Nanobody designs on the strand edge of a Flavobacterium molybdopterin-binding protein

The target is a molybdopterin-binding protein from Flavobacterium, and the sequence shown may be one domain of it. The binder, a nanobody, covers a mostly greasy strip of strand formed by the target's L17, I32, V33 and I34, with a second strand, S129 to S131, alongside. Around this strip lie more polar features: D35, T39, A40 and Y42 on one side, H132 just past the second strand, and N126 and E127 on a helix.

In the starting design, F37 and F47 from the binder's framework rested on I34, CDR2 reached D35 and its neighbors through Y52 and R56, and CDR3 ran along both strands, bonding largely through its backbone. Nothing here was tested at the bench; the poses and the outcomes alike come from a structure prediction model. Residues are numbered sequentially along each chain, not by an antibody scheme.

Target sequence: MNTLLGNITEITTEGSLSLVKIKVQDTVLTSIVIDTPETAHYLKTGNSIKILFKETEVILAKKFAGTISVQNKMDCIVNSFEKGTLLCKIILRFGRYTIASVITRTAFDQLGIEENDEITAMIKTNEISLSHD
Starting design, the first working design: QVQLQESGGGLVQAGGSLRVSCAASGRSVSDLVVAWFRQAPGKEREFLAAMYPRDRTGYGDSVRGRFTISRDYAKNSVDLQLDGLRPEDTAVYYCAAYDARITGRGPYSLDYWGQGTQVTVSS

1. The first design made one change, R56S, in CDR2. R56 formed a salt bridge with the target's D35, and its side chain also hydrogen-bonded to the backbone of T39 and lay against A40. The design came out far behind in the prediction, and the starting design stayed the working design. The model could not place S56 with confidence, so no new contacts can be described. Serine is short and uncharged, which probably cost the charge pairing with D35.

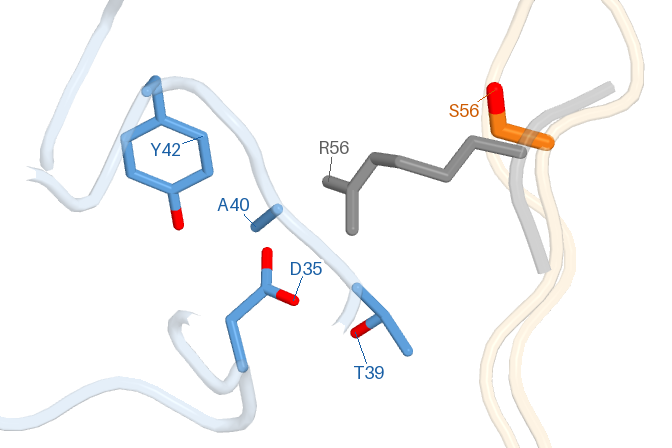
R56S beside the target's D35, T39, A40 and Y42, laid onto the earlier design's pose, with the old side chain in gray, the new one in orange and the target in blue. Only one of the repeated predictions is pictured each time, with dashes for its possible hydrogen bonds; the discussion ignores those that don't recur across predictions.

2. Next came G104M in CDR3. G104 has no side chain, and it paired backbone to backbone with the target's L130. The change put the design far behind the working design in the prediction, so glycine was kept. M104 had no reliable placement. A likely reason is bulk: methionine brings a long side chain to a spot where there had been none.

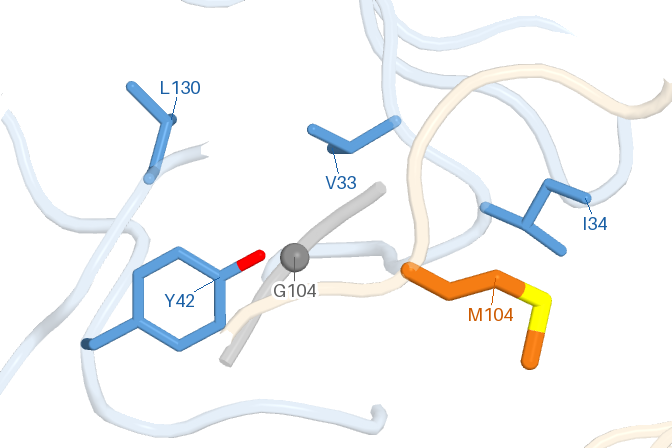
G104M near the target's V33, I34, Y42 and L130.

3. This design joined two CDR2 changes, Y52T/R56S. The side chain of Y52 hydrogen-bonded to the backbone of the target's I34, while R56 held D35, T39 and A40 as before. In the prediction it finished far behind, and neither change was carried forward. Both new residues were left without a trustworthy position. The loss of arginine's charge near D35 may have contributed, but the pair does not show what Y52T did by itself.

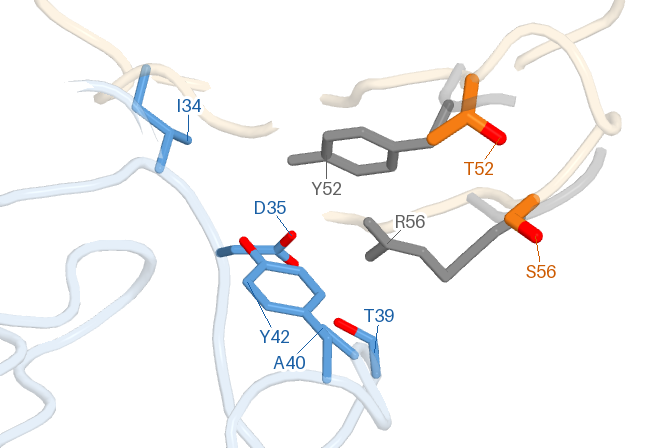
Y52T/R56S near the target's I34, D35, T39, A40 and Y42, laid onto the earlier design's pose.

4. P107M changed a CDR3 proline that packed against the target's L17 and I34. Predicted binding was far worse than for the working design, which was left as it was. The model gave no dependable pose for M107. Methionine is greasy too, so lost hydrophobic character is a poor explanation; more likely, the loop missed the stiffness of proline's ring.

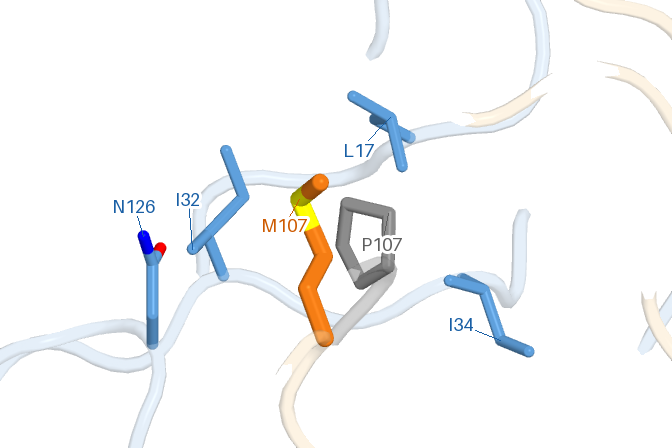
P107M near the target's L17, I32, I34 and N126.

5. Two neighbors in CDR3 changed together in P107T/Y108N. P107 covered L17 and I34, while Y108 packed on the target's N126 and hydrogen-bonded to it through its own backbone. The design landed far behind in the prediction, and the working design did not change. Neither T107 nor N108 could be positioned confidently. Asparagine has no aromatic ring to lay on N126, which may have hurt, although the two effects cannot be separated.

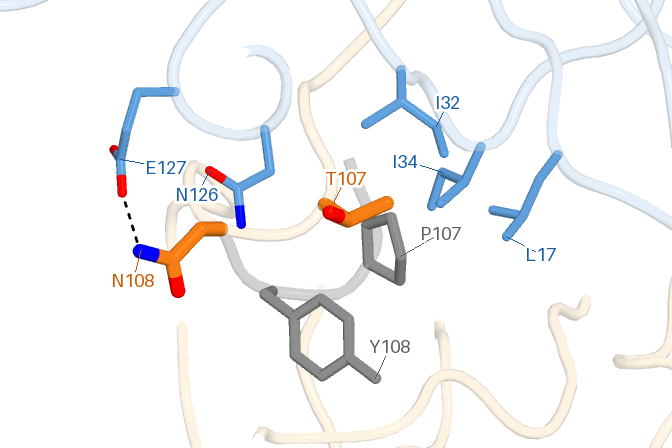
P107T/Y108N near the target's L17, I32, I34, N126 and E127.

6. G106P/Y108N combined the same asparagine with a proline at G106, a CDR3 residue whose backbone paired with that of the target's I32. Y108 again started from its contacts with N126. This design, too, was predicted to be far worse, and the working design stood. Neither new residue had a clear pose. Proline lacks the backbone N–H that other residues have, so the pairing with I32 may have suffered, though Y108N could share the blame.

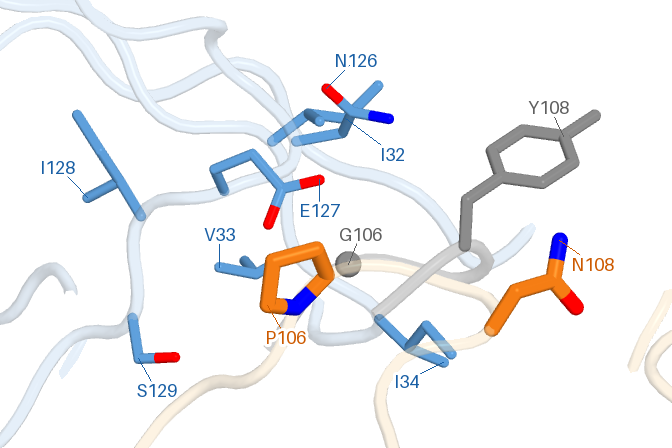
G106P/Y108N near the target's I32, V33, I34, N126, E127, I128 and S129.

7. T103I/R105K changed two more CDR3 positions. T103 packed on the target's Y42 and S131, paired backbone to backbone with L130, and used its side chain to hydrogen-bond to the backbone of H132. R105 paired through its backbone with I34 and hydrogen-bonded to S129. The design came out plainly ahead in the prediction and became the working design, carrying both changes. I103 kept the L130 pairing, packed on H132 as well as Y42 and S131, and gained a backbone hydrogen bond to Y42. K105 kept I34 but lost S129. Elsewhere, Y52 now packed on D35, while R56 lost its bond to the backbone of T39, R101 its backbone bond to S131, and G106 its pairing with I32. The greasier side chain at 103 may suit Y42, but the two changes came together and neither can take the credit.

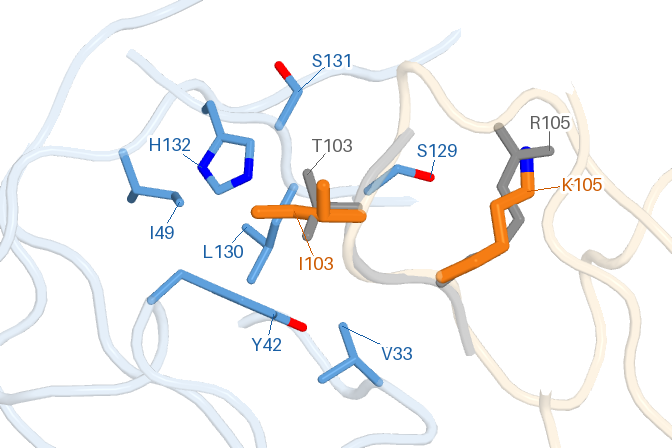
T103I/R105K near the target's V33, Y42, I49, S129, L130, S131 and H132.

8. K105R/S109G restored the original arginine at 105 and removed the side chain at 109. K105 paired through its backbone with the target's I34, and the side chain of S109 hydrogen-bonded to the backbone of N126. The result was far behind the working design in the prediction, so K105 and S109 stayed. R105 kept the I34 pairing and regained S129, and G106 paired with I32 again, but G109 made only slight contact with N126 and Y52 no longer packed on D35. Glycine has no side chain with which to replace serine's hydrogen bond, a plausible cause that this pair cannot prove.

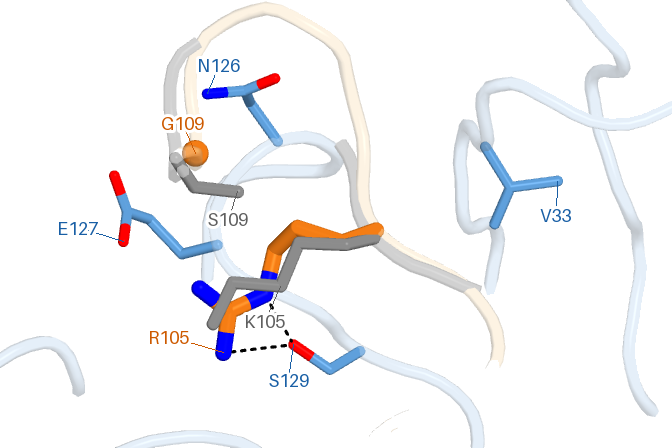
K105R/S109G near the target's V33, N126, E127 and S129.

9. I102W/G106Y placed two large aromatic residues in CDR3. I102 had only light contact with the target's L52, S129, L130 and S131, and G106 only light contact with I32, V33, I34 and N126. The prediction put this design far behind, and neither change was kept. No firm placement emerged for W102 or Y106. Both are much bigger than the residues they replaced, so crowding is the likely trouble, at one position or both.

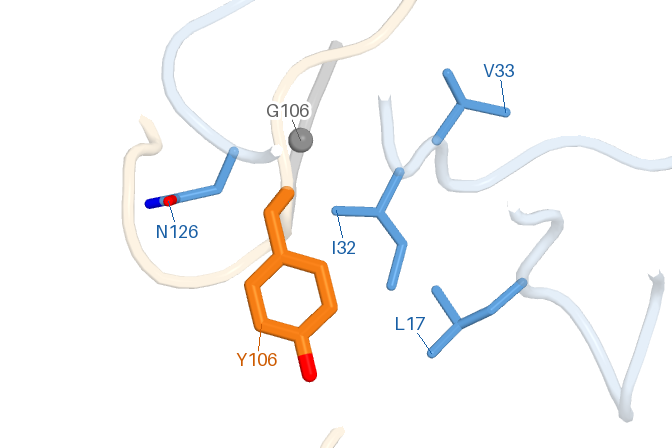
G106Y near the target's L17, I32, V33 and N126.

10. In G104T/S109D, the glycine paired with the target's L130 became threonine, and the serine bonded to the backbone of N126 became aspartate. The design came out far behind in the prediction, leaving the working design in place. Neither T104 nor D109 had a pose worth reading. Threonine, like the methionine tried earlier, adds a side chain at 104, which may again have been too much, but S109D blurs the comparison.

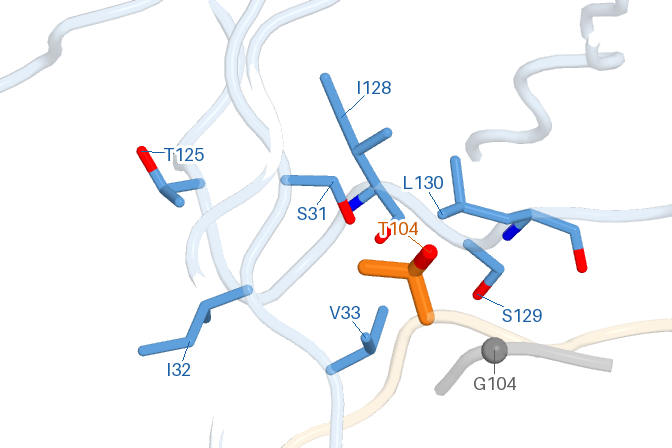
G104T near the target's S31, I32, V33, T125, I128, S129 and L130, laid onto the earlier design's pose.

11. R56V/P107V put valine at one position in CDR2 and one in CDR3. R56 held its salt bridge with the target's D35 and packed on A40; P107 packed on L17 and I34. Predicted binding dropped far below that of the working design, and both original residues remained. The model settled on no confident position for either valine. Valine carries no charge to pair with D35, which probably accounts for part of the drop.

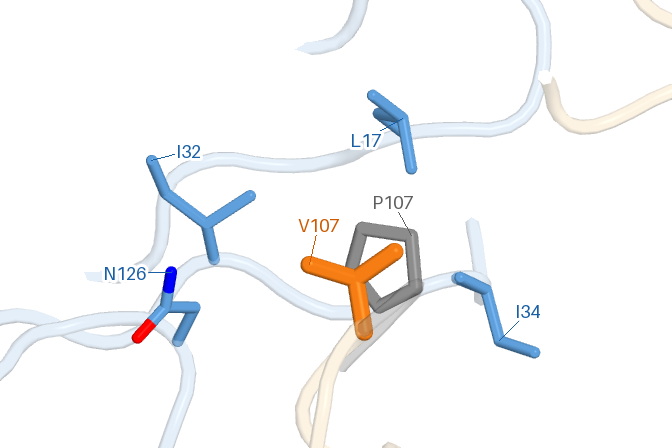
P107V near the target's L17, I32, I34 and N126.

12. G106Y/P107F set two aromatic residues side by side in CDR3. G106 lay lightly against the target's I32, V33, I34 and N126, and P107 packed on L17 and I34. This design ended far behind in the prediction, and the working design was unchanged. Y106 and F107 were both left poorly defined. Two bulky rings in place of a glycine and a compact proline probably crowded the strand, though the share of each is unknown.

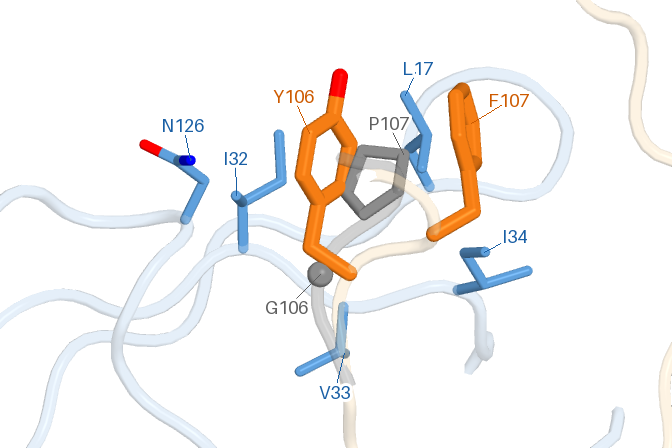
G106Y/P107F near the target's L17, I32, V33, I34 and N126.

13. Y52F/P107I made two conservative-looking changes. The side chain of Y52 hydrogen-bonded to the backbone of the target's I34 and packed on D35, while P107 covered L17 and I34. The design fell far behind in the prediction, and neither change was adopted. Neither F52 nor I107 was placed with confidence. Phenylalanine keeps the ring but lacks tyrosine's hydroxyl, so the bond to I34 could not form; how much that mattered beside P107I is unclear.

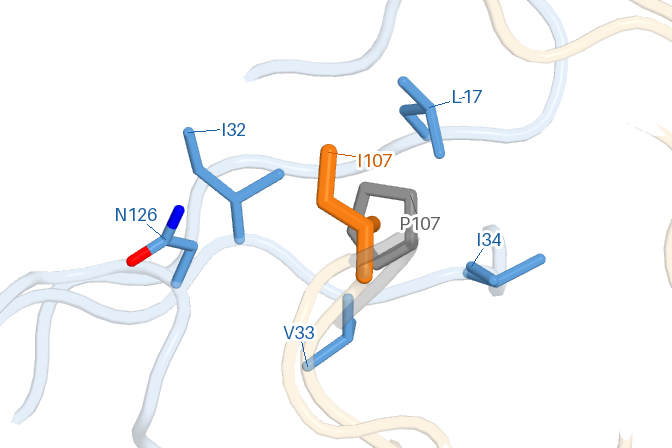
P107I near the target's L17, I32, V33, I34 and N126.

14. I103L exchanged one greasy CDR3 residue for another of the same size. I103 packed on the target's Y42, S131 and H132, with backbone hydrogen bonds to Y42 and L130. The design came out plainly ahead in the prediction, and L103 joined K105 in the working design. L103 kept every one of those contacts, and G106 regained its backbone pairing with I32. The contacts at 103 do not explain the gain; leucine's different branching may simply fit a little better.

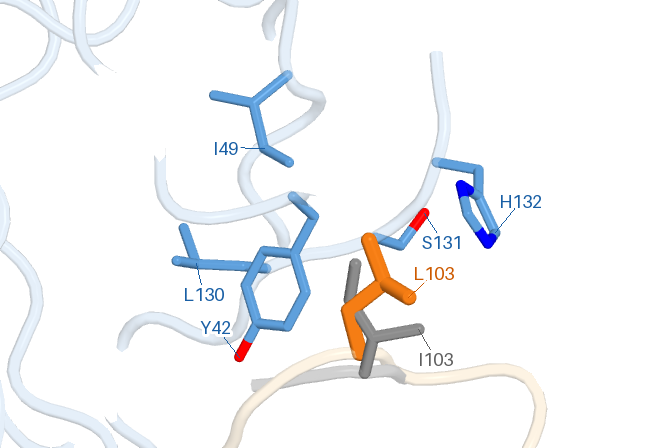
I103L near the target's Y42, I49, L130, S131 and H132.

15. R56L tested a greasy residue in CDR2 with no other change. R56 formed its salt bridge with the target's D35, hydrogen-bonded to T39, and packed on T39 and A40. The design was far behind in the prediction, so arginine stayed. L56 only grazed T39 and H41. S109 gained hydrogen bonds to N126 and E127, but L103 lost its backbone bond to Y42 and G106 its pairing with I32. Leucine cannot pair with the charge on D35, the likeliest reason for the drop.

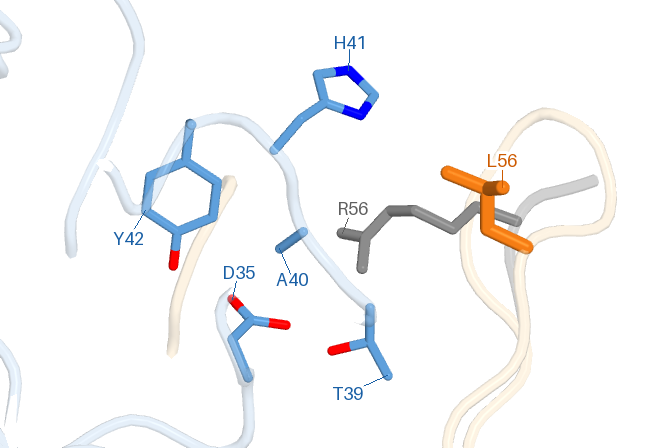
R56L near the target's D35, T39, A40, H41 and Y42.

16. Y52I/R56Q changed both CDR2 contact residues. Y52 bonded to the backbone of the target's I34 and packed on D35; R56 held D35, T39 and A40. The prediction placed the design far behind, and the working design kept both residues. Neither I52 nor Q56 held a lasting contact with the target, and the L103 bond to Y42 and the G106 pairing with I32 were lost as well. Glutamine is polar but uncharged, so it probably could not stand in for arginine opposite D35.

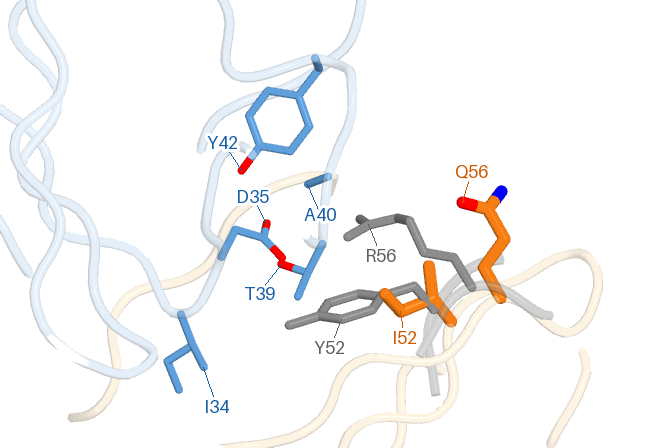
Y52I/R56Q near the target's I34, D35, T39, A40 and Y42.

The best design overall was the one from paragraph 14, which differs from the start by T103L/R105K and came out far ahead of it in the prediction.

Final design: QVQLQESGGGLVQAGGSLRVSCAASGRSVSDLVVAWFRQAPGKEREFLAAMYPRDRTGYGDSVRGRFTISRDYAKNSVDLQLDGLRPEDTAVYYCAAYDARILGKGPYSLDYWGQGTQVTVSS

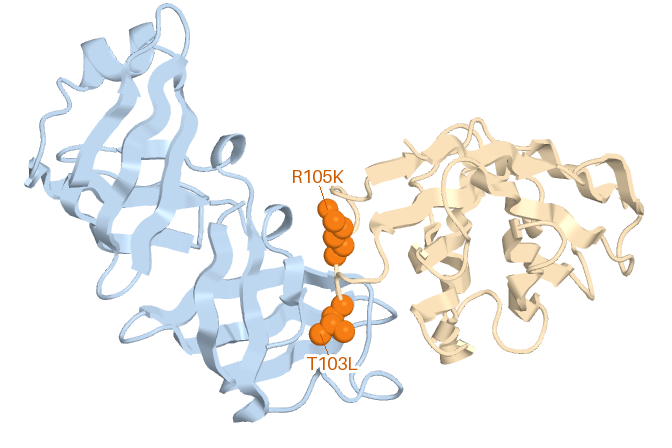
The whole final complex, with the target in pale blue, the binder in pale orange and the side chains that differ from the start as orange spheres.

What this target wants from a binder, as far as the predictions go, is a positive charge opposite D35 and a slim, well-shaped CDR3 along the strands. The clearest case is binder position 56: arginine was favored, and serine and leucine each fell far behind as single changes, so short, greasy or uncharged residues are best avoided there. Tyrosine at 52 also looks worth keeping for its bond to I34 and its contact with D35, but every change to it came with another.

In CDR3, the predictions favored a greasy residue at 103, near Y42, S131 and H132, with leucine ahead of isoleucine in a direct comparison. Glycine suited 104, where methionine alone did badly. Proline suited 107, over L17 and I34; methionine failed there alone, and threonine, valine, phenylalanine and isoleucine failed in pairs. Glycine at 106, tyrosine at 108 and serine at 109 also appear to be the safer choices, on paired evidence only. Lysine at 105 belongs to the best design, but its own effect was never isolated. The framework residues F37 and F47, which rest on I34, were never varied, so their importance is presumed from their contacts alone.